Designing a nanobody against mouse CEACAM5

The target was the Ig-like V-type domain of the mouse cell adhesion molecule CEACAM5. The site was a patch of strands and loops offering both exposed backbone and hydrophobic side chains.

Target sequence: QVKIESLPRNVAVGKSVLFLVHNFPEVFRAFSWYKPAYKSHTSKIVEYHRFTDSATVGAAYRGIEVIFTNGSMVMIDVTEDDAGFYMLEILREDFKVEKAYVQLHVN

Starting nanobody: QLQLVESGGGLVQAGGSLRLSCTASGSVIGIGWFRQGPGKEREFVAYIFLINRMAYYADSVKGRFTISRDNAKNTLYLQMNSLKSEDTAVYYCAARELYKPRERVWGKGTRVTVSS

The predicted pose of the binder on its target:
């Protein structure tokens, strides 16, 4: 099962956090990050497309999000408003959707 | 202080192509393009982070625009193909400085006009 670790667990304002993704599938079509943890077009941060090896930004994108092809995401220079729940949604090769969640705590 | 100089804007017919350039005077962690059309707010176009070299695109330009970089010249390019009248805007280069990542620095902009 896909799991997400926040490194650090509690991030100071102005510092960076890594959402490290564990057990990410070797074969997949796309993945997307959302904030809050509800799926909607207004909460989408970014979607990665394996076919094009590129990303499309969503309405919640702030230009601080750096994504990696294993699903992991770094957020640079976190603010108090970044605190809360995030969702990773993975479109697998067989078109099944897998979801994983992580909470960001900001001091 | 980081400076960004854009070039390459101009008048082009719909369906045509244009390549924009942005040269940075210093080190950046990411660099890209925003645009402001007539009567509209400035909007994201394309961006690249240097750590992983992943390109990010607005949905409206995906497949038509390609961002690329020449590291030796510290220059970012935006190749714009299949241009539409909706792409008419002032295009601004924007970057985050390596040691001041909270501060986005902007160029002066270069005008792109797409005529029918």
């Amino acid at each position: 099962q896909v799991k997400i670790e926040s490194l650090p667990r509690n991030v100071a304002v102005g510092k960076s956090v890594l959402f490290l993704v564990h057990n990410f599938p070797e074969v997949f079509r796309a993945f997307s990050w959302y904030k809050p943890a509800y799926k909607s077009h207004t909460s989408k941060i970014v979607e990665y497309h394996r076919f094009t090896d590129s990303a499309t930004v969503g309405a919640a994108y702030r230009g601080i999000e750096v994504i990696f092809t294993n699903g992991s995401m770094v957020m640079i220079d976190v603010t108090e408003d970044d605190a809360g729940f995030y969702m990773l949604e993975i479109l697998r090769e067989d078109f099944k959707v897998e979801k994983a969640y992580v909470q960001l705590h900001v001091n | 202080q980081l400076q960004l100089v854009e070039s390459g804007g101009g008048l082009v017919q719909a369906g045509g192509s244009l390549r924009l350039s942005c040269t940075a005077s210093g080190s950046v962690i990411g660099i890209g393009w925003f645009r402001q059309g007539p009567g509209k707010e400035r909007e994201f176009v394309a961006y690249i982070f240097l750590i992983n070299r992943m390109a990010y695109y607005a949905d409206s330009v995906k497949g038509r625009f390609t961002i690329s970089r020449d590291n030796a010249k510290n220059t970012l390019y935006l190749q714009m193909n299949s241009l539409k009248s909706e792409d008419t805007a002032v295009y601004y280069c924007a970057a985050r400085e390596l040691y001041k990542p909270r501060e986005r620095v902007w160029g002066k902009g270069t005008r792109v006009t797409v005529s029918s």

All structures and binding outcomes were computed, not measured. Numbering is sequential along each chain, not by an antibody scheme, and residues are the binder's unless marked as the target's.

1. Ala55→Lys changed a residue whose backbone hydrogen-bonded to that of target Ala55. Compared with the starting design, it was predicted to enhance affinity greatly and was kept. The backbone bond persisted, while Lys62 lost its hydrogen bond to target His49. These contacts did not explain the gain.

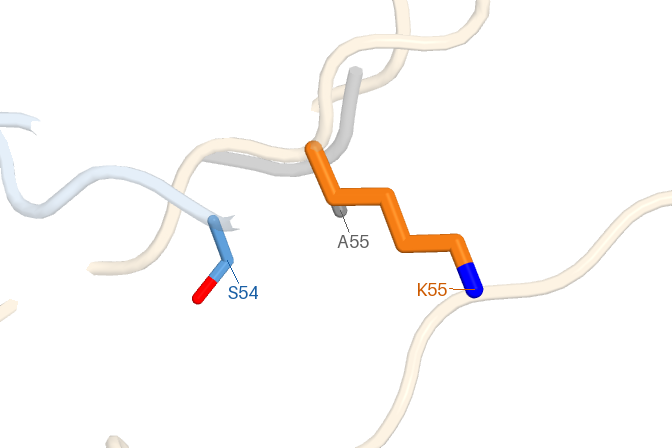
Ala55→Lys beside target Ser54, with the old side chain gray, the new one orange and the target blue. The close-ups each come from a single predicted structure, whose polar contacts are dashed; only those that persist from model to model count as bonds in the text.

2. Asn52→Leu + Tyr56→Phe altered two hydrogen-bonding residues. Asn52 bonded to target Ile67's backbone and touched target Phe68. Tyr56 lay against target Val46, Ala55, Val57, Tyr61 and Ile67, bonding to the backbone of target Glu65 and Ile67. Applied to the best design so far, the pair strongly disfavored predicted binding. No reliable pose emerged; losing the tyrosine hydroxyl was one plausible cause.

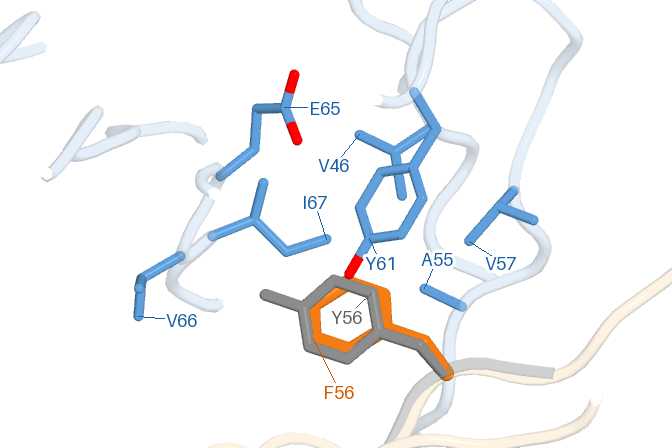
Tyr56→Phe overlaid on the earlier pose, near target Tyr61, Glu65 and Ile67.

3. Met54→Glu + Tyr56→Thr replaced the same tyrosine and a methionine resting on target Tyr48 and Ile67. Introducing them sharply lowered predicted affinity. The binder could not be placed confidently. A new charge and a missing ring may both have suited this hydrophobic surface poorly.

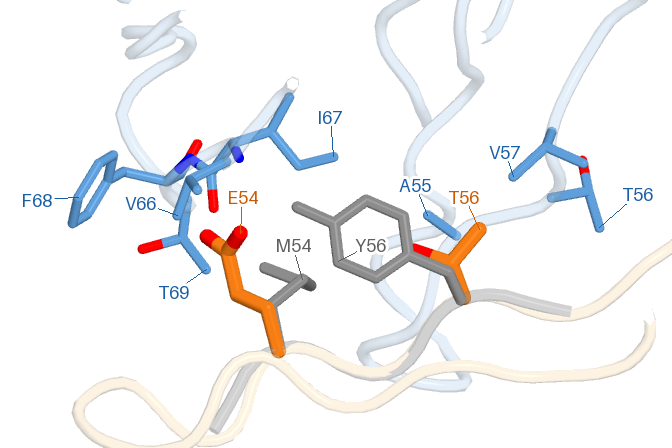
Met54→Glu + Tyr56→Thr overlaid on the earlier pose, near target Val57, Ile67 and Phe68.

4. Asn52→Val + Met54→Ile changed two residues that together contacted target Tyr48, Ile67 and Phe68. The predicted consequence for complex formation was a loss. Val52 still touched target Phe68 but lacked the hydrogen bond, while Ile54 additionally reached target Ser54, Phe68 and Thr69. Branched isoleucine perhaps fitted less comfortably than flexible methionine, though neither substitution was isolated.

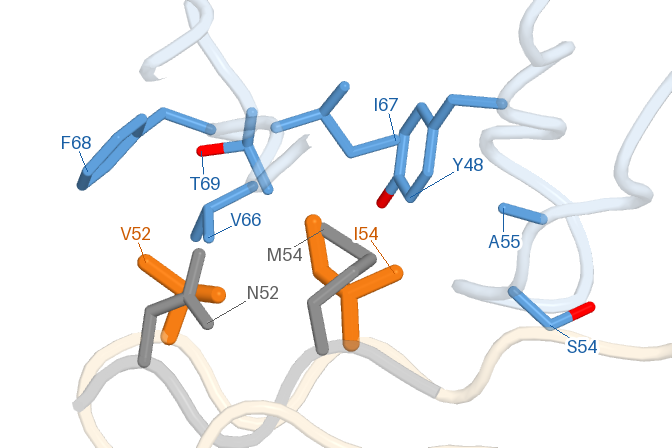
Asn52→Val + Met54→Ile with target Tyr48, Ile67 and Phe68.

5. Arg53→Gly + Arg104→Tyr replaced two arginines: the first had no steady target contact, and the second hydrogen-bonded to target Gly63's backbone. The mutant was predicted to enhance affinity and was carried forward. Gly53 made no lasting contact and Tyr104 only grazed target Gly63. Met54 gained contact with target Phe68, and Phe49 lost contact with target Glu65. None of this clearly explained the improvement.

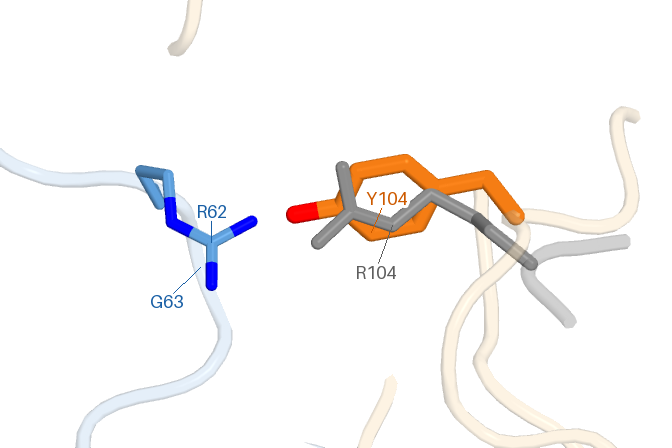
Arg104→Tyr with target Arg62 and Gly63.

6. Tyr56→Arg exchanged only the ring nestled among target Val46, Val57, Tyr61 and Ile67. It strongly disfavored modelled binding and left no dependable pose. A flexible, charged chain probably could not reproduce tyrosine's combination of flat packing and backbone hydrogen bonds.

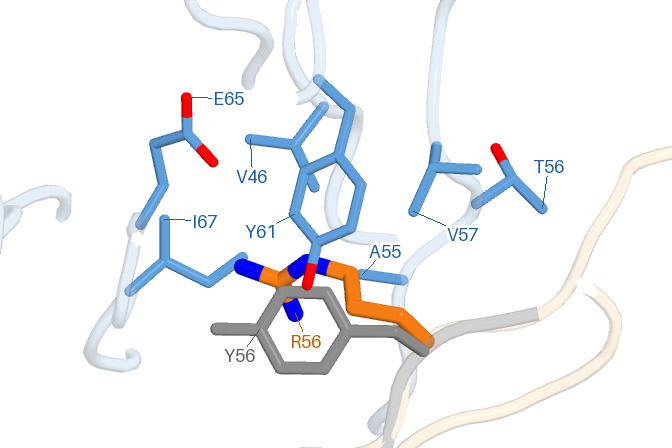
Tyr56→Arg overlaid on the earlier pose, near target Val46, Val57 and Tyr61.

7. Phe49→Trp + Glu103→Gly changed a ring touching target Val66 and a glutamate without a steady target partner. Introducing them raised predicted affinity, and both were kept. Trp49 spread over target Ile64, Val66 and Ile76 and hydrogen-bonded to target Glu65's backbone; Gly103 brushed target Asp77. The larger ring and its NH offered a likely explanation, although removing a negative charge near the aspartate may also have helped.

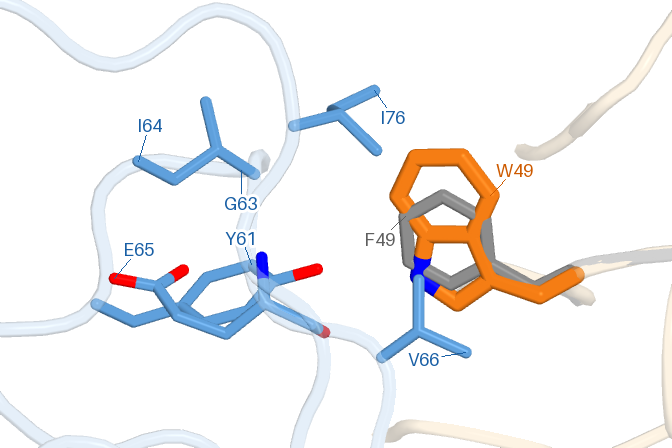
Phe49→Trp with target Ile64, Glu65, Val66 and Ile76.

8. Met54→Leu + Tyr56→Trp replaced the methionine against target Tyr48, Ile67 and Phe68 and the tyrosine bonded to the target backbone. The computed result was a large loss of binding. With the pose uncertain, one possible reason was that tryptophan was too bulky here and lacked tyrosine's hydroxyl.

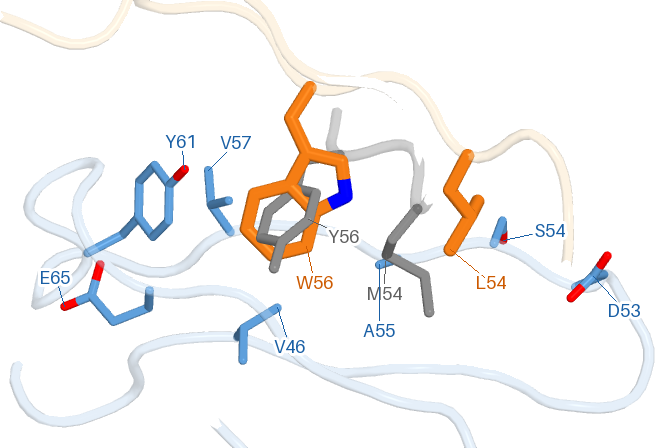
Met54→Leu + Tyr56→Trp with target Val46, Ala55, Val57 and Tyr61.

9. Arg102→Tyr changed the residue forming a salt bridge with target Asp77. It was predicted to roughly preserve affinity and was not adopted. Tyr102 still lay against the aspartate, suggesting that this contact did not require a charge pair.

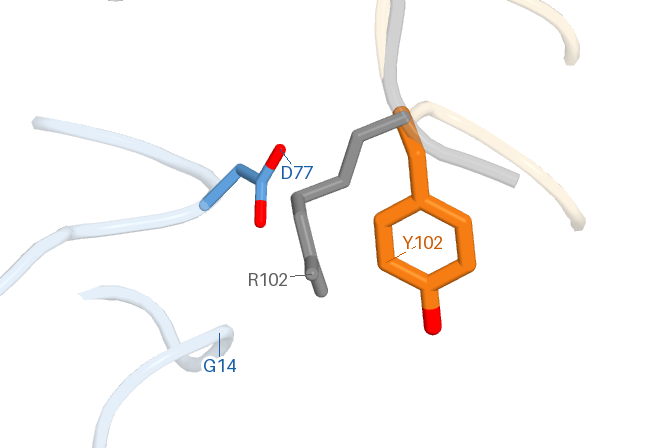
Arg102→Tyr with target Gly14 and Asp77.

10. Trp49→Val + Arg96→Leu replaced the ring covering target Ile64, Val66 and Ile76 and an arginine hydrogen-bonded to target Gly63's backbone. Together they heavily disfavored predicted binding. No trustworthy complex resulted. Valine was probably too small for the patch, and leucine's side chain could not donate a hydrogen bond; either might have mattered.

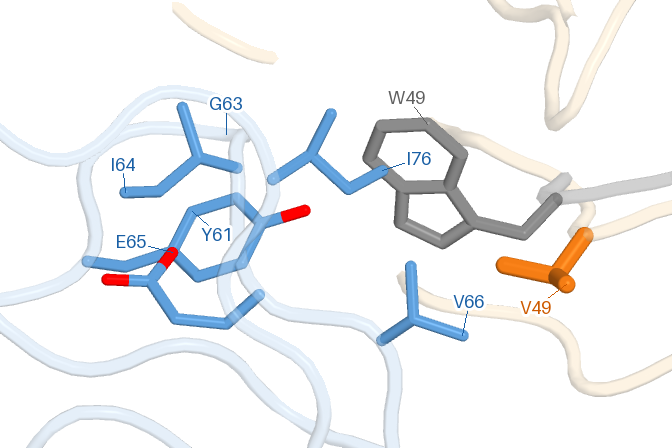
Trp49→Val with target Ile64, Val66 and Ile76.

11. Arg96→Glu + Tyr104→Lys altered two neighbors of target Gly63, one bonded to it and one grazing it. Introducing them lowered expected affinity steeply. The binder's placement was unresolved, but glutamate could not replace arginine as a donor and might have repelled target Asp77. The lysine's share remained unknown.

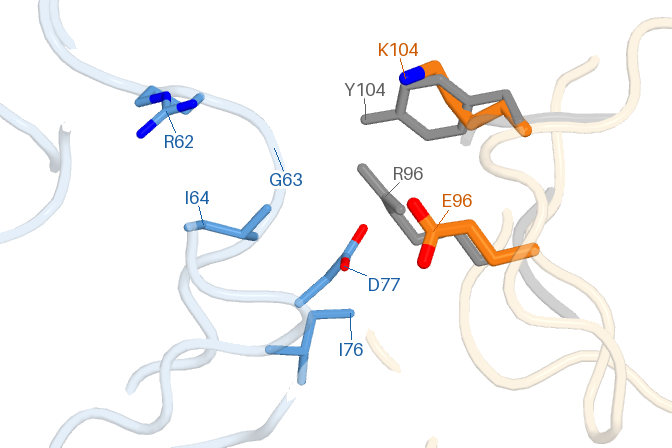
Arg96→Glu + Tyr104→Lys overlaid on the earlier pose, near target Arg62, Gly63 and Asp77.

12. Trp49→Leu + Arg102→Asn changed the ring over target Val66 and the arginine paired with target Asp77. The predicted effect on complex formation was a large loss. No convincing pose was found. Both replacements were smaller, so reduced packing at either position was a reasonable inference.

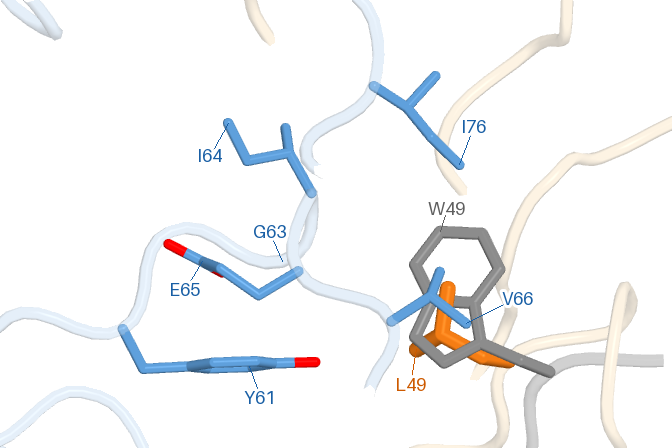
Trp49→Leu with target Ile64, Val66 and Ile76.

13. Ile51→Leu + Arg96→Lys replaced residues contacting target Phe68 and Gly63, respectively. Affinity was predicted to stay about level, and the best design so far stood. Both new residues retained those contacts, including the backbone hydrogen bond, probably because their chemistry was similar. Arg102 lost its salt bridge, while Trp49 reached target Gly63 and Pro101 met target Ile76 and Asp77.

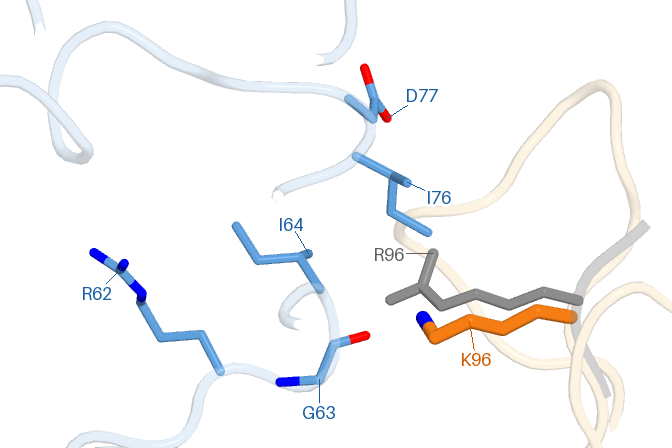
Arg96→Lys with target Gly63, Ile64 and Asp77.

14. Asn52→Ser + Tyr104→Ile changed the asparagine at target Ile67 and Phe68 and the tyrosine skimming target Gly63. The pair strongly disfavored computed binding. Yet Ser52 kept both the hydrogen bond and the packing, and Ile104 merely lost a faint contact, leaving the size of the drop unexplained.

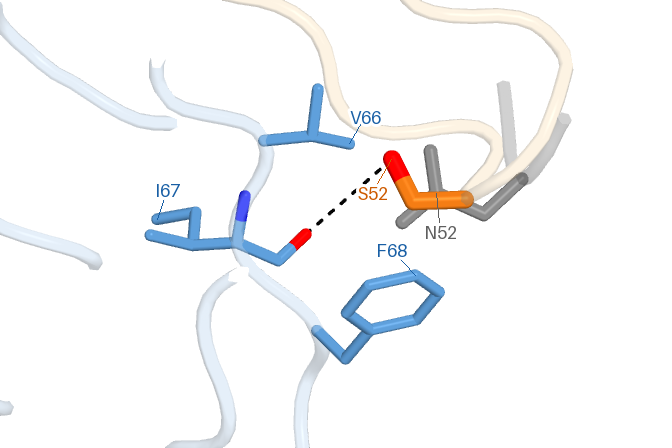
Asn52→Ser with target Val66, Ile67 and Phe68.

15. Asn52→Thr changed only the asparagine bonded to target Ile67. Introducing it kept predicted affinity about the same, and it was not carried forward. Thr52 touched target Phe68 without the hydrogen bond, and Met54 gained contact with target Ser54. That bond therefore appeared dispensable.

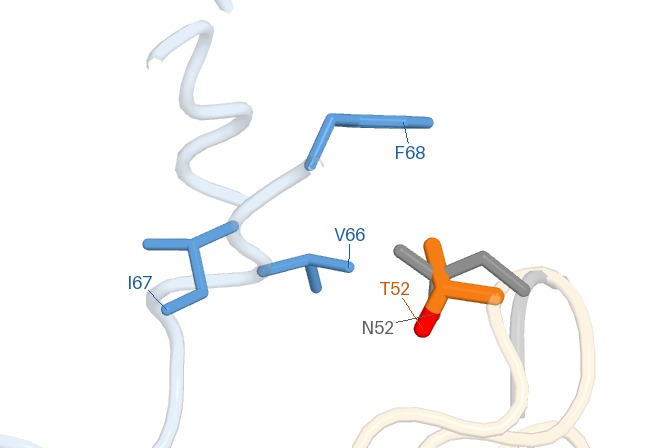
Asn52→Thr with target Val66, Ile67 and Phe68.

16. Ile51→Arg + Arg102→Leu replaced the partners of target Phe68 and Asp77, respectively. The modelled consequence was a large loss of binding. No pose was reliable. Placing a charge beside the ring and a purely hydrophobic group beside the acid may have mismatched either site.

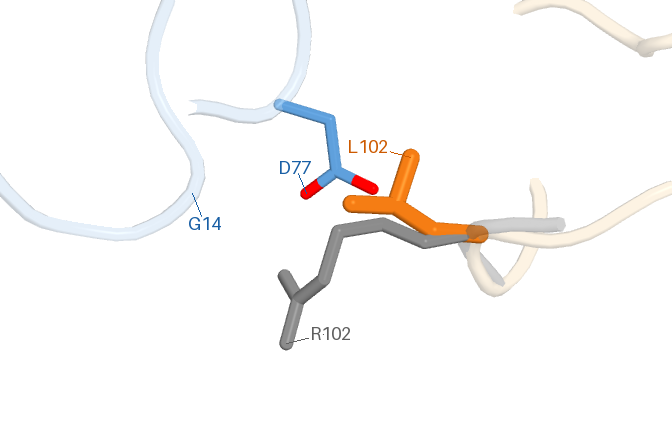
Arg102→Leu overlaid on the earlier pose, near target Gly14 and Asp77.

The best design overall was mutant 7, carrying Phe49→Trp + Arg53→Gly + Ala55→Lys + Glu103→Gly + Arg104→Tyr. It was predicted to bind far better than the start, with a confidently modelled interface.

Final sequence: QLQLVESGGGLVQAGGSLRLSCTASGSVIGIGWFRQGPGKEREFVAYIWLINGMKYYADSVKGRFTISRDNAKNTLYLQMNSLKSEDTAVYYCAARELYKPRGYVWGKGTRVTVSS

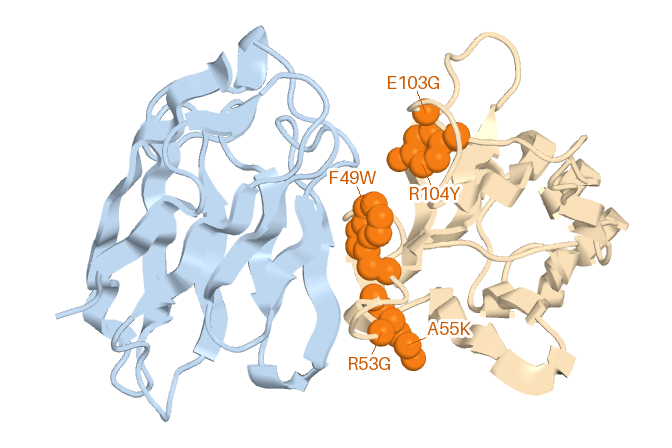
The final complex, with the target pale blue, the binder pale orange and side chains differing from the start as orange spheres.

The predictions favored two aromatics that combined hydrophobic packing with hydrogen bonds to the target backbone: Tyr56 against target Val57, Tyr61 and Ile67, and Trp49 across target Ile64, Val66 and Ile76. Lys55 and Tyr57 paired backbone to backbone with the target, and lysine outperformed alanine at 55 for unclear reasons. Around target Phe68, the favored designs had isoleucine or leucine at 51, asparagine or threonine at 52, and methionine at 54. Arginine or lysine at 96 suited target Gly63's backbone, and arginine or tyrosine at 102 suited target Asp77. The predictions argued against replacing Tyr56 and, on the evidence of paired substitutions only, against shrinking Trp49, placing acids at 54 or 96, or exchanging Tyr104 for isoleucine or lysine.